The target is an LTXXQ motif family protein from Methylobacter: MRTSKLATALFLSLFIPIANAEDMAFLLNSTPTERAASQTRFMKTKLNLSQDEVTKIQEINREYAEKIEPVLKGSGISFLKMRDIKAILEQKDDALRSVLTPGQFDVYTNAKDELKQTLQQDLEHRSPL

The starting antibody Fv, with its heavy and light chains each numbered sequentially, is: VH: QVQLQESGPGLVKPSETLSLTCTVSGFSISSNDWHWVRQAPGKGLEWLGVITSSGRTVYNTPFTSRLTISVDTSKNQFSLKLSSVTAADTAVYYCARNSDDVLDHWGQGTLVTVSS VL: EIVLTQSPDFQSVTPKEKVTITCRASQSVYSFLHWYQQKPDQSPKLLIKHASTLESGIPSRFSGSGSGTDFTLTINSLEAEDAATYYCQQDFSSPVTFGQGTKLEIK

The predicted pose of the binder on its target:
């Protein structure tokens, strides 16, 4: 079972609230490196990752932040962007499932609202560009 | 600067296929998404569909069985074919570029009349 | 499908007046709401993107506001060249939809 109703619901909740003008601004002004770093810091603490796990999770977060970047910042119609980002994030969840224990993955999926808030805080309080 | 120009027959018989081409100049067609929109005389704007830079298409629901949008990168053109037309398909047809989630450049539009 | 309802359908206005056109969405489109101007026998022209961002080259007398379901296009001091039909458009959800249009005429 690669994708569940829980994973799909969490994906939509991450992007529908972000679609308003204020939430879009902090994502559009961020880099994939910054987004991946914020996500890795959150997951390290929330999932109590070992250093070996941090290394693997950091690479996954970097890889998928880079895959999302051209869709997030490219030209395109919003509903297609959301559909494409959803597909990429489903692949990311599959990659995370291969590295995280089932218990860690459950904590991750249940913490996605908190991750969204942390990502927003990290990116909104950085130095202006 | 980006310019779009629709071309094709202005008169099509009922039951035949409406075929239009949009020629893009000043910009590479492979870098953006491209839309077709139509406007029946005296009416509002109706979205027909989009073709993405990767060649994927999305069509408005009433048109899914009759509409084909395609791209020819060698000519920097994209096209619309609408089969089995009726008088209800009489409209001005516009092509448009999608950029930053908006339709920022439009062709001049071409009137297509469906008449026996 | 998200229905966009504009108000009014038609308005006859005097130059230099402030004009307000509304667009109401049947569901939230967040800020994915855009405004176009169409003069007679011309193609639509982008005015406002993402509810409130003025497109480059558009006069500053045009402005947009709103989010969610209720949006407003404002022309602060109407000029004769602003006689046109105005459309709102959403691309938050497929299919892309337009409002029915608001026609402005000059008295």
């Amino acid at each position: 079972m690669r994708t569940s109703k829980l994973a799909t619901a969490l994906f939509l909740s991450l992007f529908i609230p972000i679609a308003n003008a204020e939430d879009m601004a902090f994502l559009l002004n961020s880099t994939p490196t910054e987004r991946a770093a914020s996500q890795t810091r959150f997951m390290k603490t929330k999932l109590n990752l070992s250093q070996d796990e941090v290394t693997k999770i950091q690479e996954i977060n970097r890889e998928y932040a880079e895959k999302i970047e051209p869709v997030l910042k490219g030209s395109g119609i919003s509903f297609l962007k959301m559909r494409d980002i959803k597909a990429i994030l489903e692949q990311k969840d599959d990659a995370l499932r291969s590295v995280l224990t089932p218990g860690q993955f459950d904590v991750y999926t249940n913490a996605k609202d908190e991750l969204k808030q942390t990502l927003q805080q990290d990116l909104e309080h950085r130095s202006p560009l | 600067q980006v310019q779009l120009q629709e071309s094709g027959p202005g008169l099509v018989k009922p039951s035949e296929t409406l075929s239009l081409t949009c020629t893009v100049s000043g910009f590479s067609i492979s870098s953006n998404d491209w839309h077709w929109v139509r406007q029946a005389p005296g009416k509002g704007l109706e979205w027909l569909g989009v073709i993405t830079s990767s060649g994927r298409t999305v069509y408005n629901t009433p048109f899914t069985s009759r509409l084909t949008i395609s791209v020819d990168t060698s000519k920097n053109q994209f096209s619309l074919k609408l089969s089995s037309v009726t008088a209800a398909d009489t409209a001005v047809y516009y092509c448009a570029r999608n950029s930053d989630d908006v339709l920022d450049h439009w062709g001049q539009g071409t009137l297509v009349t469906v008449s026996s | 499908e998200i229905v966009l309802t504009q108000s009014p359908d038609f308005q006859s206005v005097t130059p230099k007046e402030k004009v307000t056109i509304t667009c109401r969405a049947s569901q939230s489109v967040y800020s994915f709401l855009h405004w176009y101007q169409q003069k007679p026998d011309q193609s639509p022209k982008l005015l406002i993107k993402h509810a409130s961002t003025l497109e480059s080259g558009i006069p500053s007398r045009f402005s947009g506001s709103g989010s969610g379901t209720d949006f407003t296009l404002t022309i602060n001091s109407l000029e004769a060249e602003d006689a046109a039909t105005y459309y709102c458009q959403q691309d938050f959800s497929s299919p892309v939809t337009f409002g029915q249009g608001t026609k402005l005429e000059i008295k």

All structures and binding effects described here are computed predictions, and none is an experimental measurement.

## Mutant 1

True or false: the light D91S mutant is predicted to bind less tightly than the starting design.

False; it is predicted to bind more tightly. The aspartate in CDR-L3 only grazes target I77, S78 and F79, and the serine grazes F79 alone. No new contact explains the gain, though it may help to remove a charge from beside hydrophobic residues. The mutation is kept.

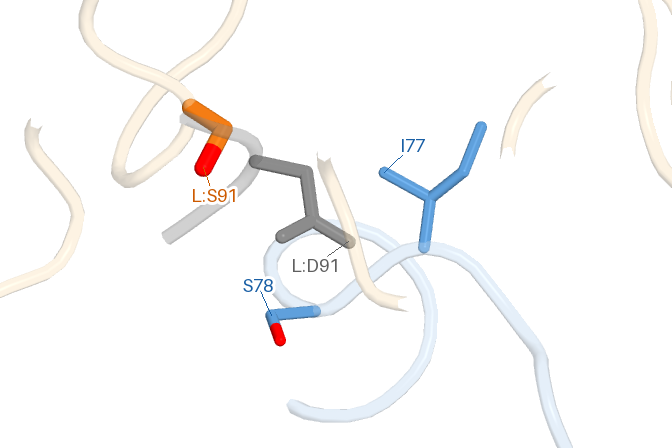
Light D91S, with the old side chain in gray, the new one in orange and target I77 and S78 in blue. Only one of the repeated predictions is pictured each time, with dashes for its possible hydrogen bonds; the text follows the consensus of the predictions, so the two can differ.

## Mutant 2

Does heavy D101S weaken predicted binding?

Yes, it does. In the best design so far, this CDR-H3 aspartate rests against target S78 and hydrogen-bonds to both its backbone and its side chain. Serine bonds only to the backbone of target G76 and S78. Heavy D100 gains a backbone hydrogen bond with target S75, but this apparently cannot replace the hold on the S78 hydroxyl. The aspartate stays.

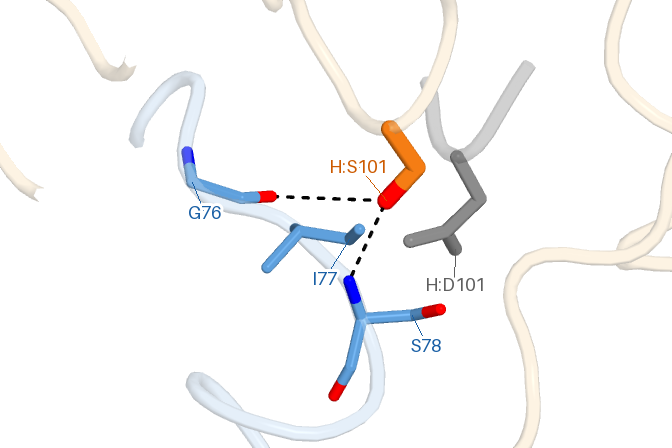
Heavy D101S beside target G76, I77 and S78.

## Mutant 3

After heavy R56F + heavy D101S + light S91V, does predicted binding go down?

Yes, it goes down sharply. The mutations remove the arginine that forms a salt bridge with target D84, the aspartate that holds target S78, and a serine near target F79. The mutant cannot be placed reliably on the target, so its contacts are unknown. Heavy D101S is already harmful alone, but the shares of the other two cannot be separated. None is kept.

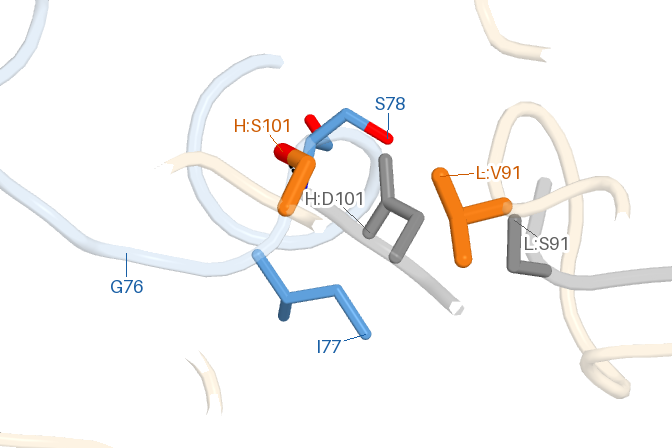
Heavy D101S + light S91V with target G76, I77 and S78.

## Mutant 4

Would the heavy S31T mutant be expected to bind less well than the best design so far?

No, about as well. The CDR-H1 serine only brushes target S75, and threonine makes no lasting contact. The position seems too peripheral for an extra methyl group to matter, and the serine is retained.

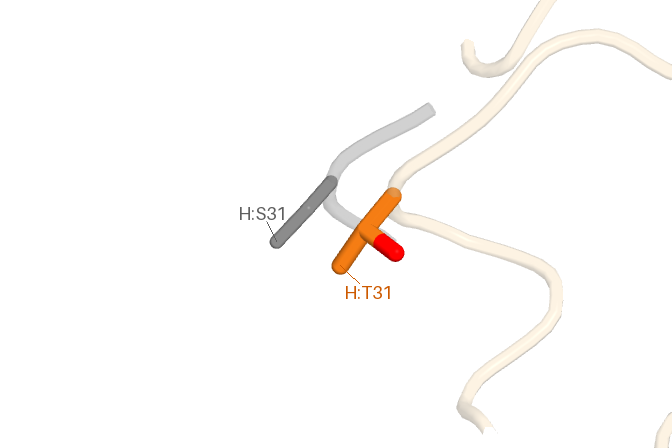
Heavy S31T, with no target residue near enough to be drawn.

## Mutant 5

Does heavy D33Y + heavy D101H + light S31W sacrifice predicted binding strength?

Yes, a great deal of it. Beforehand, heavy D33 lies against target I77, heavy D101 bonds to target S78, and light S31 touches target A19. All three become bulkier rings, and no dependable binding arrangement emerges. Crowding and the loss of the S78 bonds are plausible causes, but no single mutation can be blamed. The set is dropped.

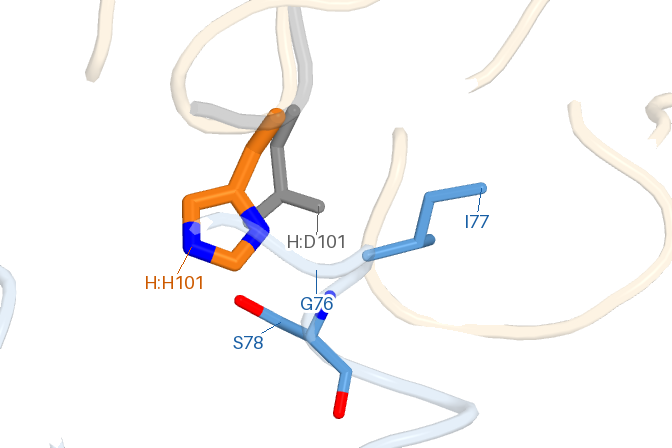
Heavy D101H laid onto the earlier design's pose, with target G76, I77 and S78.

## Mutant 6

True or false: the heavy D101M mutant is predicted to bind less tightly than the best design so far.

True, and by a wide margin. Methionine's side chain cannot reproduce the aspartate's hydrogen bonds to target S78, and the mutant's position on the target is uncertain. Together with the serine result, this suggests that the site prefers a short, charged hydrogen-bond acceptor. Heavy D101 remains.

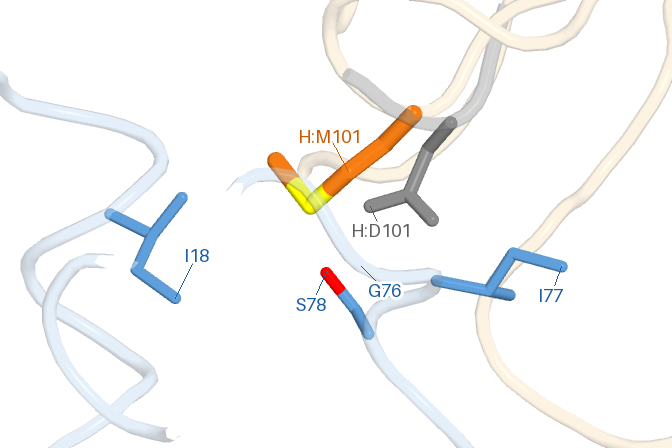
Heavy D101M superimposed on the earlier design's pose, with target I18, G76, I77 and S78.

## Mutant 7

Does heavy V58I + heavy N98V + light F32I weaken modelled binding?

Yes, it does. In CDR-H2, heavy I58 keeps the valine's contact with target L80 but loses target F79. Heavy V98 sits against target I77, as the asparagine does. In CDR-L1, light I32 only skims target S78, where phenylalanine packs against it. Poorer packing at either place could explain the decline, and the mutations are discarded.

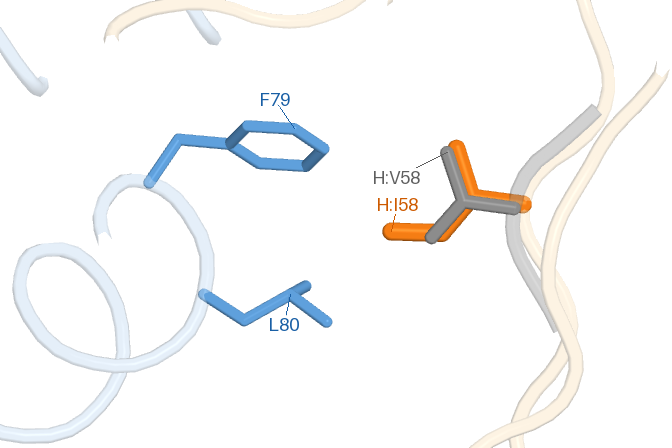
Heavy V58I near target F79 and L80, with the old binder laid onto the new pose.

## Mutant 8

After heavy D33Q, does predicted binding go down?

No, it goes up instead. The CDR-H1 aspartate simply leans on target I77, whereas glutamine packs against target G76 and hydrogen-bonds to the I77 backbone. A longer, neutral side chain that can both donate and accept hydrogen bonds probably suits this loop better. Backbone hydrogen bonds also appear between heavy D100 and target S75 and between light S91 and target F79, while light F92 reaches target I16. The mutation is carried forward.

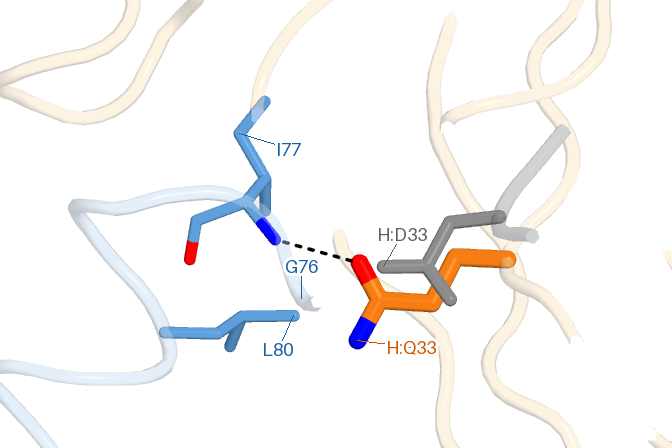
Heavy D33Q with target G76, I77 and L80.

## Mutant 9

Would light S31K + light S93F + light S94P be expected to bind less well than the best design so far?

No, it would be expected to bind better. Light K31 gives up the serine's contact with target N20. In CDR-L3, light F93 still only brushes target F79, and now A19 too, while light P94 keeps the packing against F79.

The clearer changes are nearby: light S28 gains a hydrogen bond to target E22, light Y30 moves from target I16 to the helical A21 and A25, and light F92 also leaves I16. Proline may stiffen its loop, but the gain belongs to the set as a whole. All three are kept.

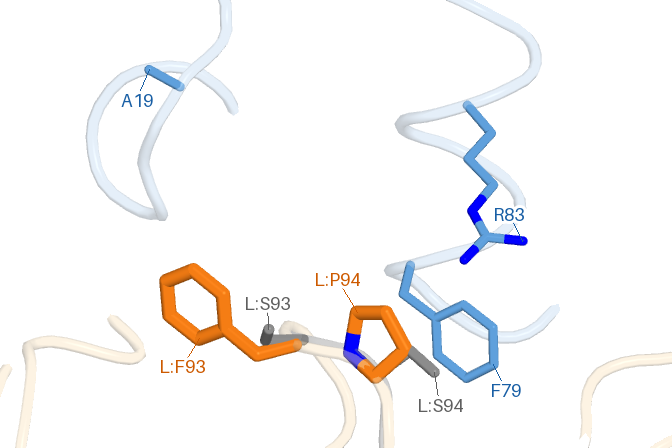
Light S93F + light S94P near target A19, F79 and R83, with the old binder laid onto the new pose.

## Mutant 10

Does light F32L sacrifice computed binding strength?

Yes, and the loss is large. In the best design so far, this ring spans target A21, M24, L28 and S78, linking two helical stretches. Leucine reaches only A21. Heavy Q33 and V50 gain packing against target I77, but heavy Q33, N98 and D100 lose their hydrogen bonds to the target loop's backbone. The broad ring therefore seems to help seat both chains, and it stays.

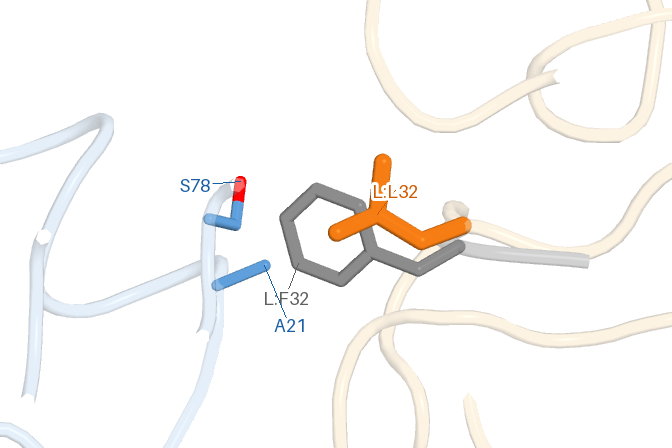
Light F32L near target A21 and S78, with the old binder laid onto the new pose.

## Mutant 11

True or false: heavy R56F + heavy D101M + light F32S is predicted to bind less tightly than the best design so far.

True, far less tightly. The mutant lacks the side chains that form the salt bridge to target D84, bond to target S78 and cover target M24 and L28. No trustworthy complex is available to show new contacts. Heavy D101M is very damaging alone in an earlier design, and the other two may add to the harm. None is adopted.

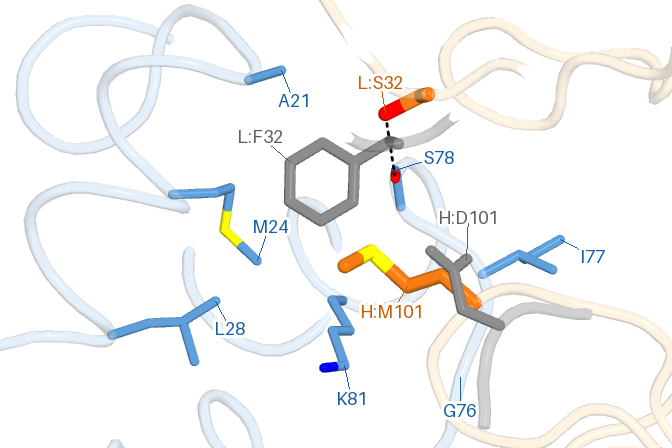
Heavy D101M + light F32S with target A21, M24, L28, G76, I77, S78 and K81.

## Mutant 12

Does light F92L weaken predicted binding?

No, it strengthens it. The CDR-L3 phenylalanine contacts target N20, A21, M24 and M82, and leucine keeps only A21 and M82. Meanwhile light Y30 gains target L28 and light F93 gains target N20. Heavy N98 loses target I77, light F32 loses target A21, and light S28 loses its bond to target E22.

These trades do not clearly explain the gain, though a smaller hydrophobic side chain may let its neighbors settle better. The leucine is carried forward.

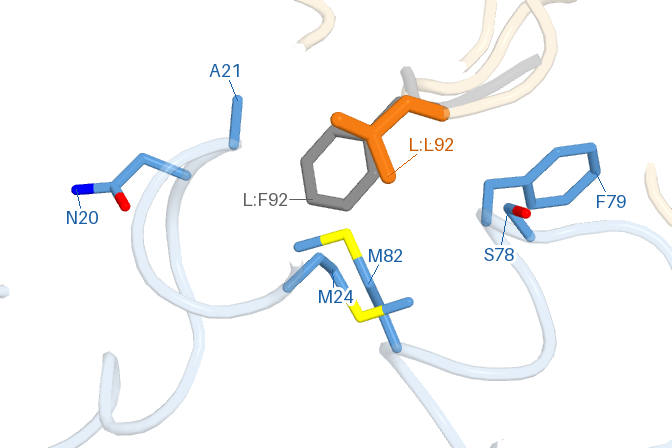
Light F92L among target N20, A21, M24, S78, F79 and M82.

## Mutant 13

After heavy Q33M + light S91L + light P94Y, does modelled binding go down?

Yes, it falls steeply. Methionine lacks the amide with which heavy Q33 can bond to the target I77 backbone. Light S91, nestled against target I77 and backbone-bonded to target F79, becomes larger, as does light P94 beside that same F79. Crowding is possible, but the mutant's placement is too uncertain to show it. All three are set aside.

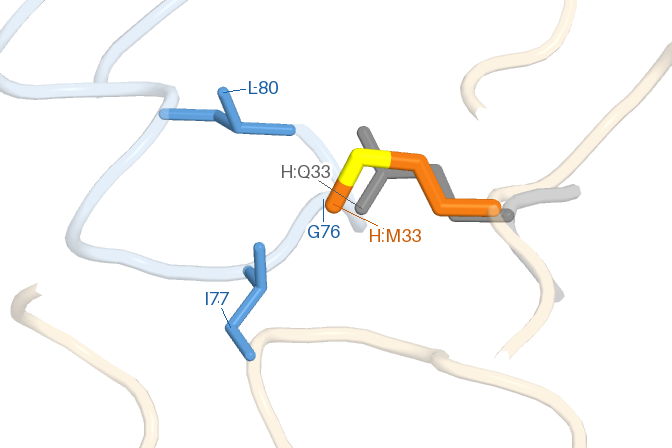
Heavy Q33M laid onto the earlier design's pose, with target G76, I77 and L80.

## Mutant 14

Would heavy N98Y + heavy D101S + light P94L be expected to bind less well than the best design so far?

Yes, much less well. Before the change, heavy N98 and D101 fasten CDR-H3 to target S75 and S78 through hydrogen bonds, and light P94 meets target F79. Afterward, no convincing complex is found. Disturbing both polar residues is a plausible cause, although only heavy D101S has been tested alone. The set is not kept.

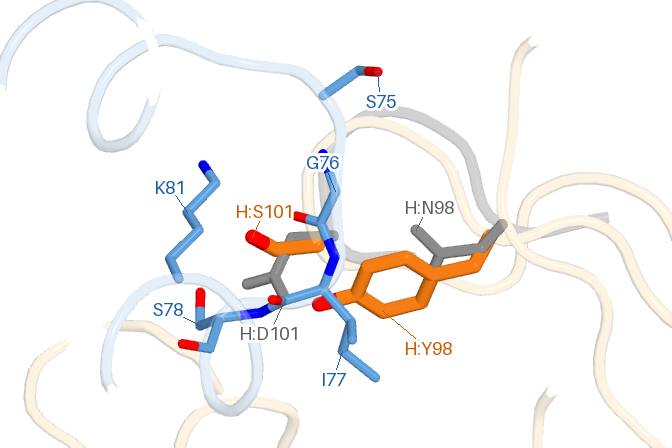
Heavy N98Y + heavy D101S laid onto the earlier design's pose, with target S75 to S78 and K81.

## Mutant 15

Does heavy R56H + heavy N98S + light P94M sacrifice predicted binding strength?

Yes, it does. Neither new heavy-chain residue keeps a stable contact, so the salt bridge to target D84 and the asparagine's bond to target S75 disappear. Light M94 still lies against target F79. Heavy D101 gains target I77 but loses its backbone bond to S75, and heavy Q33 lets go of target G76 and I77. The thinner polar network probably explains the decline, and the mutations are dropped.

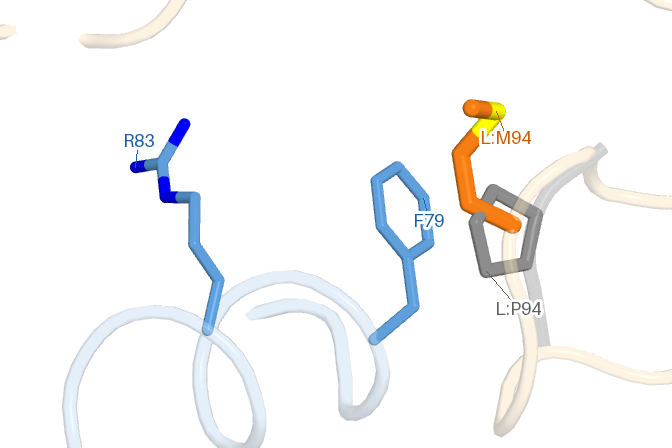
Light P94M beside target F79 and R83.

## Mutant 16

True or false: heavy Q33D + light S91D + light L92F is predicted to bind less tightly than the best design so far.

True, much less tightly. Heavy D33 touches target I77 but lacks glutamine's bond to its backbone. Light D91 keeps the serine's contacts and adds a bond to the target S78 backbone, while light F92 regains target N20 and M24. Despite other gains, light Y30 and F32 both lose target L28, and light F93 loses target N20.

Each mutation reverses an individually favorable one, and the cost of burying two carboxylates may outweigh the added contacts. None is kept.

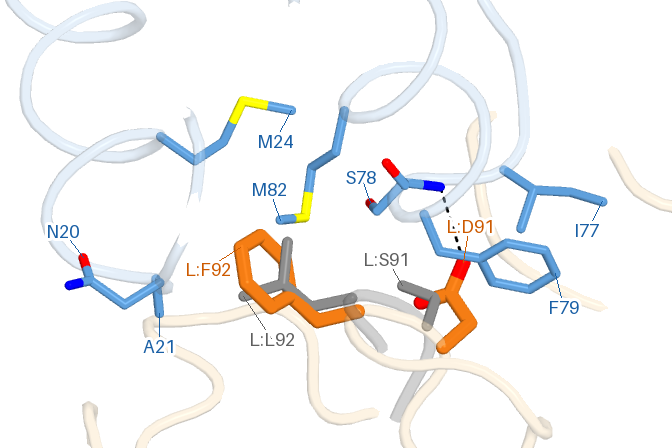
Light S91D + light L92F with target N20, A21, M24, I77, S78, F79 and M82.

## The best design and its interface

Which design comes out best?

Mutant 12 does, and it is predicted to bind far better than the start. It carries heavy D33Q and light S31K + D91S + F92L + S93F + S94P.

Its sequence is: VH: QVQLQESGPGLVKPSETLSLTCTVSGFSISSNQWHWVRQAPGKGLEWLGVITSSGRTVYNTPFTSRLTISVDTSKNQFSLKLSSVTAADTAVYYCARNSDDVLDHWGQGTLVTVSS VL: EIVLTQSPDFQSVTPKEKVTITCRASQSVYKFLHWYQQKPDQSPKLLIKHASTLESGIPSRFSGSGSGTDFTLTINSLEAEDAATYYCQQSLFPPVTFGQGTKLEIK

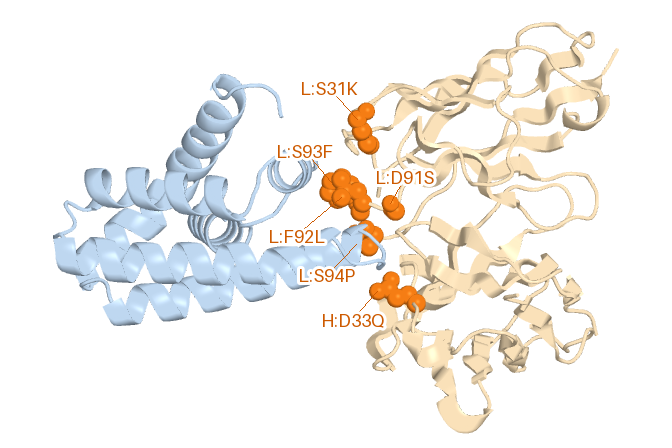
The whole final complex, with the target in pale blue, the binder in pale orange and side chains that differ from the start as orange spheres.

What does this target want from a binder?

The predictions favor polar partners along target S75 to S78: aspartate at heavy 101 for S78, glutamine at heavy 33 for the I77 backbone, and probably asparagine at heavy 98 for S75. Heavy R56 supplies a salt bridge to target D84, although it, like heavy N98, is only tested in combinations.

They also favor hydrophobic cover for the target's helices. Phenylalanine at light 32 spans target M24, L28 and S78, helped by light Y30 on target A25 and L28, while the smaller leucine is preferred at light 92 against target A21 and M82. Target F79 is surrounded by heavy W47 and V58 and light P94 and V96, with a small, neutral serine at light 91 bonding to its backbone.

The predictions argue against replacing heavy D101, shrinking light F32, or putting aspartate at heavy 33 or light 91. Combinations that add bulk while stripping polar partners from the target's S75 to S78 stretch also fare poorly.